An aspartate on a loop was the standout residue of this site on YckC, a putative RDD family membrane protein from Planococcus, and the binder facing it was an antibody Fv. All structures and outcomes here were computed rather than measured, so real binding may differ.

Target: MNELTKKRLKAMLIDMAVSSAVSAALEPLVKKKVKTGFVPNVIMPSVVLWGLEAAEIGLAGQTLGQKAMGIKIVTADGGKPTTAQLLKRAMHRDSLSSMSYLKDRKSFEGNGGAVFPHDRYAGTLVKKL

Starting Fv: VH: QVQLVQSGAEVKKPGESVKVSCKASGYTFTDYTMHWVRQAPGQGLEWMGWIDVGLGVTQYNEKFKGRVTITADKSTSTAYMELSSLRSEDTAVYYCARPSYGLRYWGQGTTVTVSS VL: DIQMTQSPSSLSASVGDRVTITCKASQNIDDRLAWYQQKPGKAPKLLISSASTLQSGVPSRFSGSGSGTDFTLTISSLQPEDFATYFCQQYYGLSPTFGQGTKVEIK

Predicted starting complex, target first:
Amino acid sequence: MNELTKKRLKAMLIDMAVSSAVSAALEPLVKKKVKTGFVPNVIMPSVVLWGLEAAEIGLAGQTLGQKAMGIKIVTADGGKPTTAQLLKRAMHRDSLSSMSYLKDRKSFEGNGGAVFPHDRYAGTLVKKL
Amino acid sequence: QVQLVQSGAEVKKPGESVKVSCKASGYTFTDYTMHWVRQAPGQGLEWMGWIDVGLGVTQYNEKFKGRVTITADKSTSTAYMELSSLRSEDTAVYYCARPSYGLRYWGQGTTVTVSS
Amino acid sequence: DIQMTQSPSSLSASVGDRVTITCKASQNIDDRLAWYQQKPGKAPKLLISSASTLQSGVPSRFSGSGSGTDFTLTISSLQPEDFATYFCQQYYGLSPTFGQGTKVEIK
């Protein structure tokens, strides 16, 4: 596993930990408002994770995990992705990319770890700073 | 301030290769991608590929079917584009360009002529 | 790949005319659209980025509009120096693509 892929995974783990803490803090409020377990246990954690990513990148250019690992998501022109690109990226990562990894690990780590399947889908790449 | 200076015109025969250089100055070379775009006589612009200089990561136009290779030398701030197995239809002006919300800075162009 | 279709392929206009060039993307590209001007023997010049953002040093008679798939470059009052070929280009995906170009000629 190459160095950039290691940094991306570590950044994702940090971001998942942050997202989990936020979700846990919000859980009592959501369960008061919503009676079924599907929304607070499935939908809300995904919304929190994707929302935090989009907000952190939109406001600061990096998530907390990305800053800690010295990496950044950019477009091919080196600019900041749009919110739509970030949401498409996140949805693909958390659904289709997990299955792609199980089926073809070699394709997943292509381009030195700069372009994962969700990056190709969204038109982004990850750059080491 | 930002300048991209390309190597001189080249005349080649079919089947040969050409390697065009693009020397960058006025910015941190490793912070940006470098794009290559060509234009055949009387034709439009055709994107060939880019390299992220800092990472060495490339993306290519599928049209060239692996005939194009883009590289960069960080120590000389120079990007290169090599096109192999040349054909007469590869006769064109080849540009390097650096993006900044679109391709903002362009080299002067390098004319490559492929003839028997 | 995202295909960019410009229309018209060419047009003839007089100084002072309002000129409109359109560019259609084969899929949504948000606002990731640039417009370039190219004169014979010269490299292209970036006029507009992000669909509507006018670049420094570009005259205010140039404007861009649109998002999604349909984009327009407008020259409000054509000047002698505006006779050139114009290209749109998407930079939404990892593989940028250009429109085929629109040649603006003297009538």
């Amino acid at each position: 596993m190459n160095e950039l892929t290691k940094k991306r995974l570590k950044a994702m783990l940090i971001d998942m930990a942050v997202s989990s803490a936020v979700s846990a803090a919000l859980e009592p409020l959501v369960k008061k408002k919503v009676k079924t377990g599907f929304v607070p246990n499935v939908i809300m954690p995904s919304v929190v994770l994707w929302g935090l990513e989009a907000a952190e990148i939109g406001l600061a250019g990096q998530t907390l995990g990305q800053k800690a690992m010295g990496i950044k998501i950019v477009t091919a022109d080196g600019g900041k992705p749009t919110t739509a690109q970030l949401l498409k990226r996140a949805m693909h990562r958390d659904s289709l990319s997990s299955m792609s990894y199980l089926k073809d690990r070699k394709s997943f780590e292509g381009n030195g770890g700069a372009v994962f399947p969700h990056d190709r889908y969204a038109g982004t790449l990850v750059k080491k700073l | 301030q930002v300048q991209l200076v390309q190597s001189g015109a080249e005349v080649k025969k079919p089947g040969e290769s050409v390697k065009v250089s693009c020397k960058a100055s006025g910015y941190t070379f490793t912070d940006y991608t470098m794009h290559w775009v060509r234009q055949a006589p009387g034709q439009g612009l055709e994107w060939m590929g880019w390299i992220d200089v800092g990472l060495g990561v490339t993306q290519y136009n599928e049209k060239f079917k692996g005939r194009v290779t883009i590289t960069a030398d960080k120590s000389t701030s120079t990007a290169y584009m090599e096109l192999s197995s040349l054909r007469s239809e590869d006769t064109a002006v080849y540009y390097c360009a650096r993006p900044s919300y679109g391709l903002r800075y362009w080299g002067q162009g390098t004319t490559v002529t492929v003839s028997s | 790949d995202i295909q960019m279709t410009q229309s018209p392929s060419s047009l003839s206009a007089s100084v002072g005319d309002r000129v409109t060039i359109t560019c259609k993307a084969s899929q949504n590209i948000d606002d990731r659209l640039a417009w370039y001007q190219q004169k014979p023997g010269k490299a292209p010049k970036l006029l507009i980025s992000s669909a509507s953002t006018l670049q420094s040093g570009v005259p205010s008679r140039f404007s861009g509009s649109g998002s999604g798939t349909d984009f327009t470059l407008t020259i409000s009052s054509l000047q002698p120096e505006d006779f050139a070929t114009y290209f749109c280009q998407q930079y939404y995906g990892l593989s940028p693509t250009f429109g085929q170009g629109t040649k603006v000629e003297i009538k």

Numbering is sequential along each chain. H: and L: mark the binder's heavy and light chains, while target residues, like that aspartate, Asp77, have no prefix. Each candidate was built on the template, meaning the best design so far.

## Candidate 1

By the model's reckoning, H:Thr33→Tyr/L:Leu94→Gly bound more weakly than the template. H:Thr33 had hydrogen-bonded to the Ala76 backbone, and L:Leu94 had rested against Val115, Gly123 and Thr124. No reliable pose emerged, but tyrosine may have crowded Ala76, and glycine offered no side chain for packing.

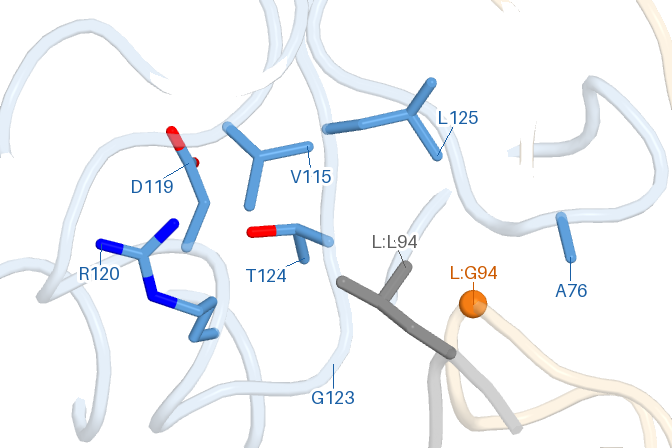
L:Leu94→Gly near Val115, Gly123 and Thr124, with old side chains gray, new ones orange and target residues blue. Throughout, dashed lines are the polar contacts of just the one model drawn; the discussion ignores those that don't recur across predictions.

## Candidate 2

With H:Tyr32→Phe/H:Gly102→Lys, binding was expected to decrease. The original residues had only grazed Lys127 and Asp77, respectively. Lysine near an aspartate sounds attractive, but the complex could not be placed confidently, perhaps because H:102 had little room for a side chain.

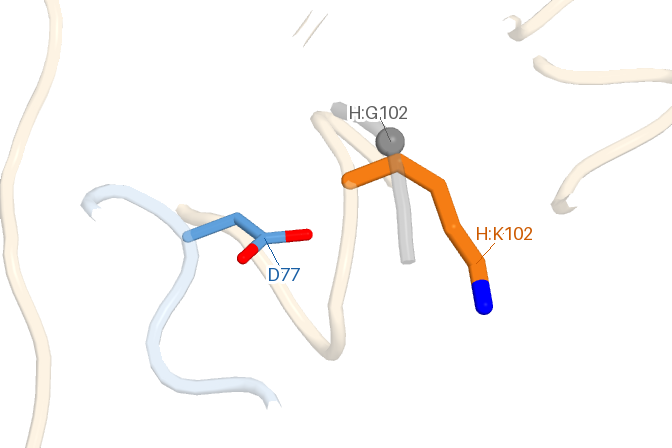
H:Gly102→Lys beside Asp77.

## Candidate 3

Checked in silico, H:Pro99→Gly/H:Tyr101→Gly looked like a downgrade. H:Pro99 had leaned on Asp77, to which the H:Tyr101 backbone hydrogen-bonded. The pose became uncertain, possibly because the glycines made CDR-H3 too flexible.

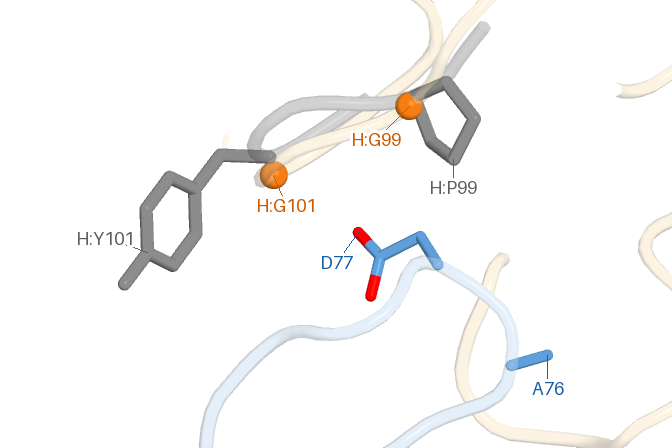
H:Pro99→Gly/H:Tyr101→Gly near Ala76 and Asp77.

## Candidate 4

The model rated H:Val57→Ile/H:Gly102→Ala a far weaker binder than the template. H:Val57 had sat against Asn111 and Ala114, with H:Gly102 brushing Asp77. Each swap added just one carbon, yet no dependable pose remained, suggesting tight geometry at one position or both.

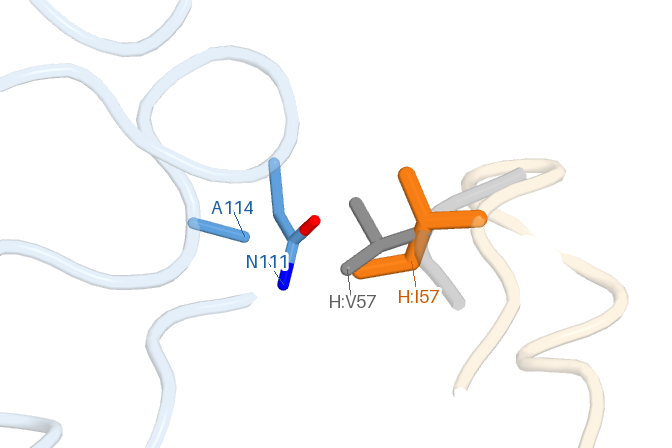
H:Val57→Ile beside Asn111 and Ala114.

## Candidate 5

With H:Thr58→Leu/L:Asp30→Ser/L:Tyr91→Lys/L:Tyr92→Asn, predicted binding fell sharply. H:Thr58 had skimmed Asn111, L:Asp30 had hydrogen-bonded to Thr82, L:Tyr91 had lain against Asp77, and L:Tyr92 had engaged Gln85 and Lys88. Without a credible new pose, no single swap could be blamed.

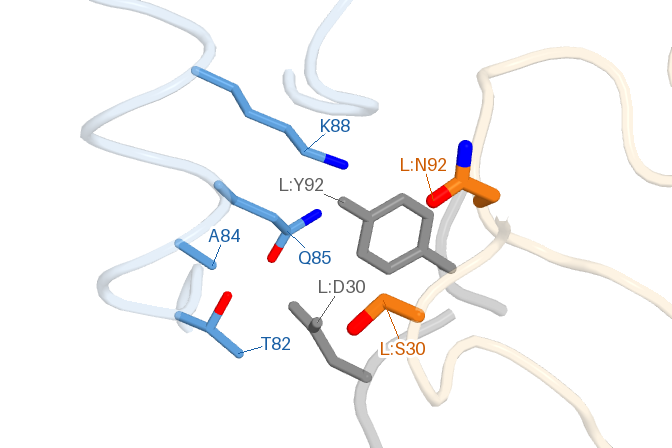
L:Asp30→Ser/L:Tyr92→Asn near Thr82, Gln85 and Lys88.

## Candidate 6

In silico, H:His35→Phe/H:Tyr101→Leu looked like a wash, and it was not kept. H:Phe35 grazed Ala76 as histidine had, and H:Leu101 preserved the hydrogen bond to Asp77. That bond came from the binder's backbone, which probably made the tyrosine ring dispensable.

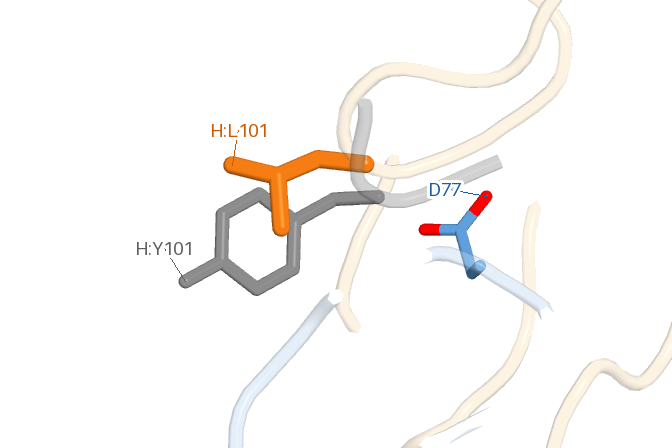
H:Tyr101→Leu beside Asp77.

## Candidate 7

By the model's reckoning, H:Trp50→Phe/H:Pro99→His/H:Tyr101→Lys/L:Arg32→Met bound far more weakly. H:Trp50 had covered Ala76 and Leu125, both CDR-H3 residues had met Asp77, and L:Arg32 had contacted Thr82 and the Lys80 backbone. Disturbing so much together may explain why no convincing pose appeared.

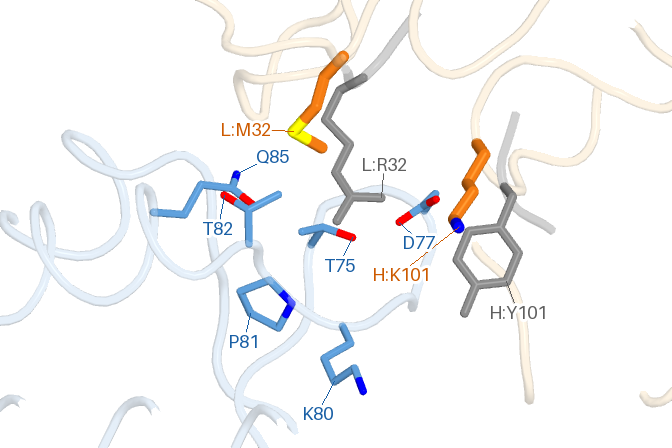
H:Tyr101→Lys/L:Arg32→Met near Asp77, Lys80 and Thr82.

## Candidate 8

With H:Gly54→Lys/H:Leu55→Gln, binding was expected to increase, and this became the template. H:Gly54 had made no lasting contact, whereas lysine lay along Lys128 and hydrogen-bonded to the Leu129 backbone. H:55 shifted its packing from Lys127 to Lys128. The longer reach along this strand apparently outweighed losing the salt bridge between H:Asp52 and Lys127.

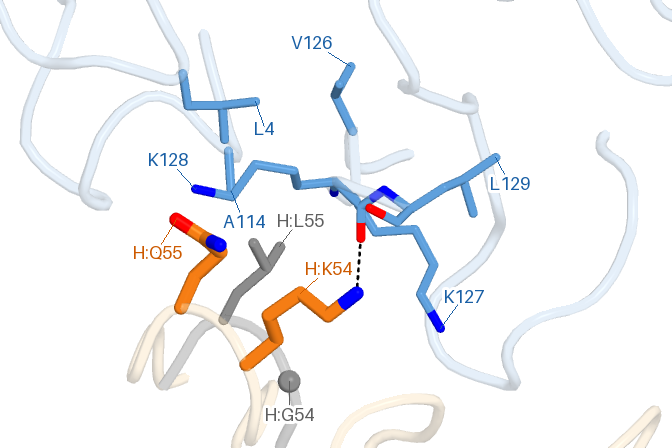
H:Gly54→Lys/H:Leu55→Gln near Lys127, Lys128 and Leu129.

## Candidate 9

Checked in silico, H:His35→Val/L:Asp31→Tyr looked like a major downgrade. In the new template H:His35 hydrogen-bonded to the Ala76 backbone, while L:Asp31 hardly reached Thr82. No pose was trustworthy. Since phenylalanine had been tolerated at H:35, valine may have been too small, or the added tyrosine too bulky.

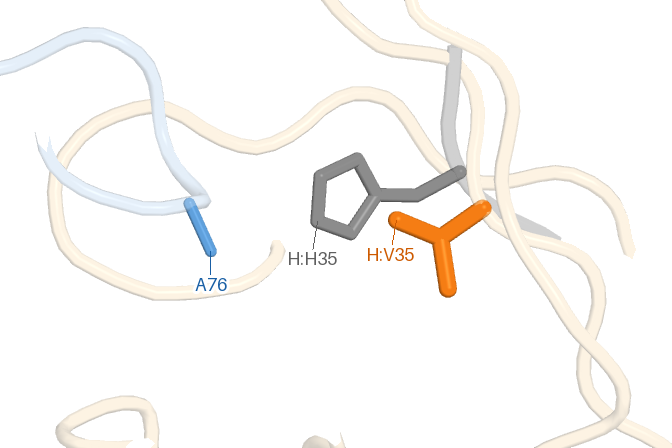
H:His35→Val beside Ala76.

## Candidate 10

The model judged H:Thr33→Leu/L:Arg32→Met about as good a binder as the template, which stayed. Hydrogen bonds to the Ala76 and Lys80 backbones gave way to packing, H:Leu33 against Ala76 and L:Met32 against Thr75, Thr82 and Gln85. Elsewhere, H:Asp52 regained its salt bridge, L:Leu94 reached Leu125, and L:Pro96 replaced H:Trp50 on Ala76. Gains and losses seemingly cancelled.

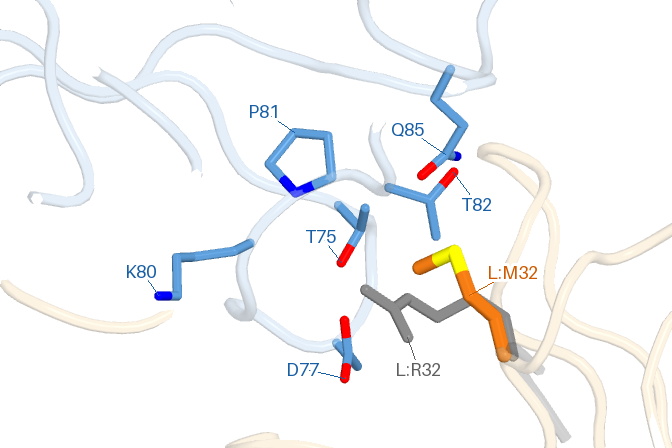
L:Arg32→Met near Thr75, Lys80, Thr82 and Gln85.

## Candidate 11

With H:Asp31→Asn/H:Gly102→Tyr/L:Asp31→Tyr/L:Tyr91→Trp, binding was expected to drop steeply. The backbones of H:Asp31 and H:Gly102 had hydrogen-bonded to Lys127 and Asp77, respectively, with L:Tyr91 also against Asp77 and L:Asp31 grazing Thr82. The pose was unresolved, but larger rings plausibly overcrowded the aspartate.

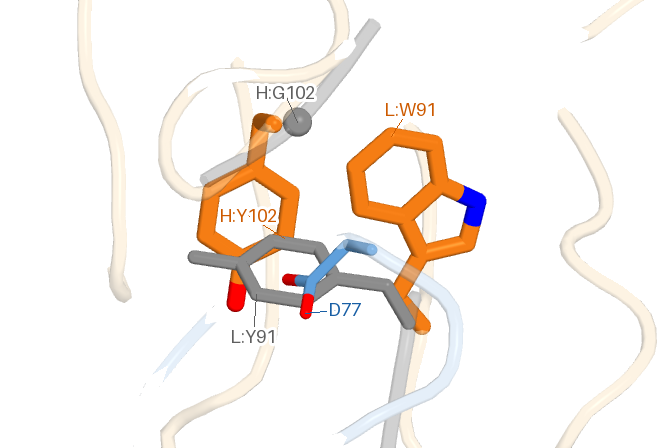
H:Gly102→Tyr/L:Tyr91→Trp around Asp77.

## Candidate 12

In silico, H:Asp52→Leu/L:Tyr91→Arg looked like an upgrade, and both swaps were carried forward. Where tyrosine had merely rested on Asp77, L:Arg91 formed a salt bridge. H:Leu52 packed against Lys127, which the aspartate had only brushed. Charge pairing and nonpolar contact could both have helped, despite the loss of the H:Tyr101 backbone bond to Asp77.

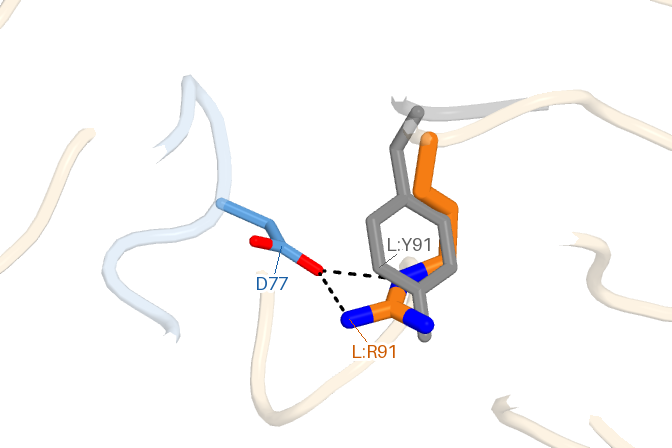
L:Tyr91→Arg beside Asp77.

## Candidate 13

By the model's reckoning, H:Asp31→Gly/L:Tyr92→Phe bound more weakly than the template. Both positions kept their backbone hydrogen bonds, to Lys127 and Gln85 respectively. Removing the tyrosine hydroxyl ended a bond to Lys88, and H:Lys54 also came off Lys128. The contacts did not reveal which change mattered.

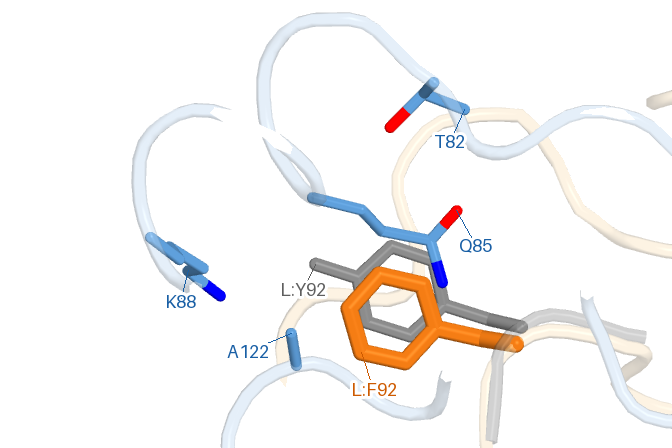
L:Tyr92→Phe near Gln85 and Lys88.

## Candidate 14

With H:Pro99→Asp/L:Asp31→Gln, predicted binding decreased greatly, and no pose was reliable. L:Asp31 had scarcely touched Thr82, but H:Pro99 had sat directly against Asp77. Repulsion between carboxylates, or the loss of proline's rigidity, seemed a likely cause.

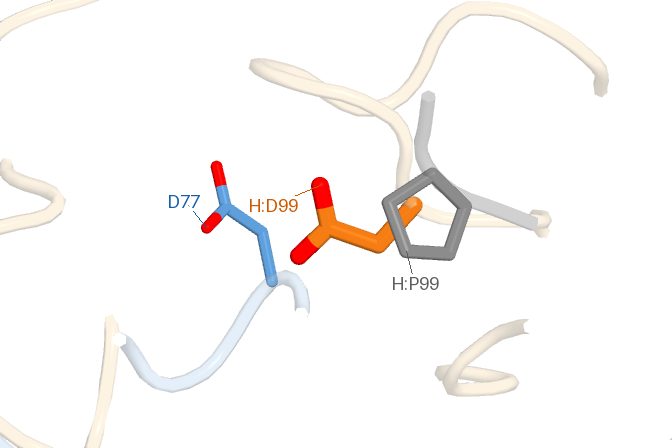
H:Pro99→Asp beside Asp77.

## Candidate 15

Checked in silico, H:Lys54→Ser/H:Gln55→Tyr looked like a severe downgrade. H:Lys54 had packed against Lys128, and H:Gln55 by now hydrogen-bonded to the Val126 and Lys128 backbones. Serine found no stable partner, and tyrosine turned to Leu4. H:Leu52 slid from Lys127 to Leu125, H:Trp50 lost Leu125 and H:Val57 lost Ala114, suggesting that CDR-H2 had lost its anchor on the strand.

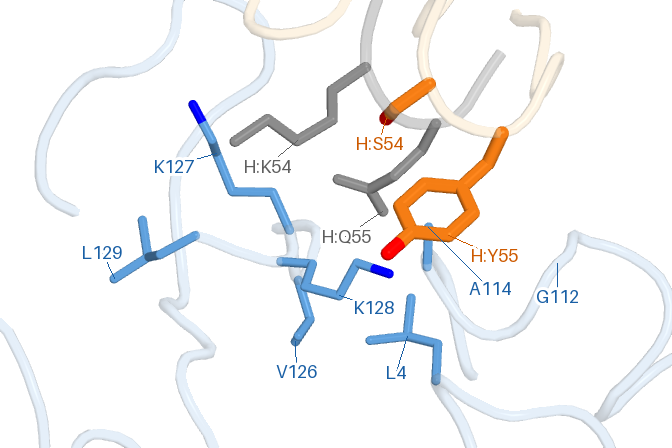
H:Lys54→Ser/H:Gln55→Tyr near Leu4, Val126 and Lys128.

## Candidate 16

The model rated H:Lys54→Asp/L:Leu94→Lys a much weaker binder. H:Lys54 had met Lys128, and L:Leu94 had nestled against Arg120, Gly123 and Thr124. Although the new pose was uncertain, aspartate may have been too short, and lysine may have been repelled by Arg120.

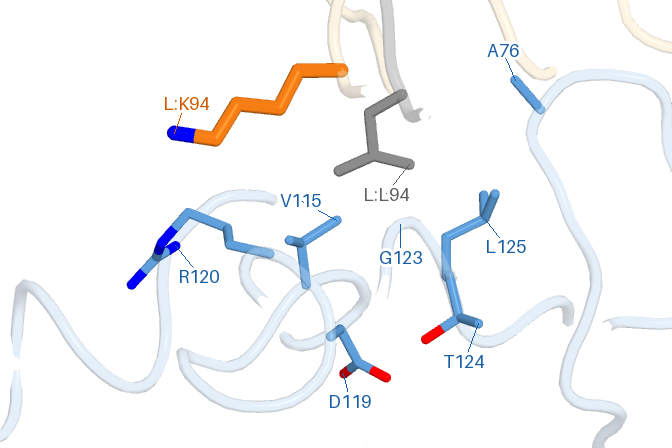
L:Leu94→Lys laid onto the template's pose, near Arg120, Gly123 and Thr124.

## Candidate 17

With H:Thr33→Ile/H:Val53→Pro/H:Val57→Thr/L:Tyr92→Leu, binding was expected to increase, and the swaps were kept. H:Ile33 traded a hydrogen bond for packing on Ala76, H:Pro53 made no sustained contact, like valine before it, and H:Thr57 stayed against Asn111 and Ala114. L:Leu92 held Gln85 but gave up Lys88.

Elsewhere, the H:Thr58 backbone bonded to Asn111 and L:Pro96 reached Ala76, while H:Gln55 stopped packing against Lys128. A snugger nonpolar surround for Ala76 may have helped, though no swap was isolated.

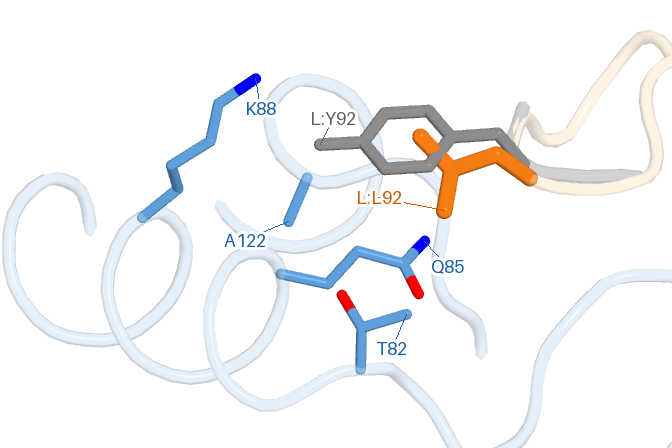
L:Tyr92→Leu near Gln85 and Lys88.

## What the predictions favored

Candidate 17 was the overall best, predicted to bind far better than the start, with moderate confidence in its interface.

Final Fv: VH: QVQLVQSGAEVKKPGESVKVSCKASGYTFTDYIMHWVRQAPGQGLEWMGWILPKQGTTQYNEKFKGRVTITADKSTSTAYMELSSLRSEDTAVYYCARPSYGLRYWGQGTTVTVSS VL: DIQMTQSPSSLSASVGDRVTITCKASQNIDDRLAWYQQKPGKAPKLLISSASTLQSGVPSRFSGSGSGTDFTLTISSLQPEDFATYFCQQRLGLSPTFGQGTKVEIK

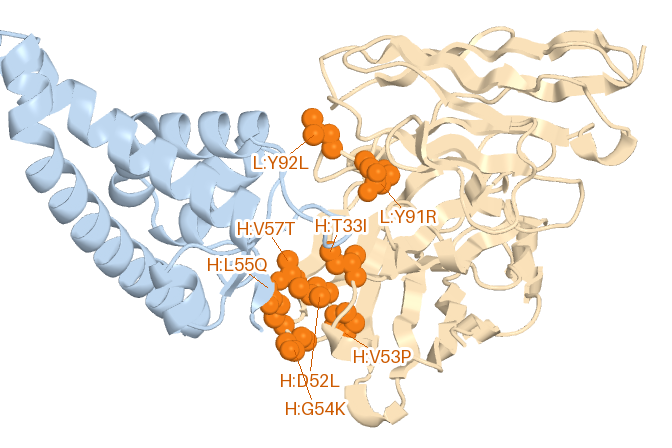
The final complex, with the target pale blue, the binder pale orange and side chains changed from the start as orange spheres.

Around Asp77, the predictions favored arginine at L:91 for a salt bridge, with H:Pro99 and H:Gly102 left alone. Neighboring Ala76 suited a largely nonpolar enclosure of H:Ile33, H:Trp50 and L:Pro96, with H:His35 bonding to its backbone.

Along Val126 to Lys128, they favored leucine at H:52 for packing, a long lysine at H:54, and glutamine at H:55 to hydrogen-bond to the target backbone. L:Asp30 and L:Arg32 covered Thr82, and L:Leu94 supplied nonpolar contact with Gly123 to Leu125. L:92 needed no aromatic ring to hold Gln85.

Swaps always came in groups, so the warnings are tentative. The predictions leaned against any side chain at H:102, acid at H:99, glycine or lysine at L:94, short residues at H:54, and tyrosine at H:33 or H:55.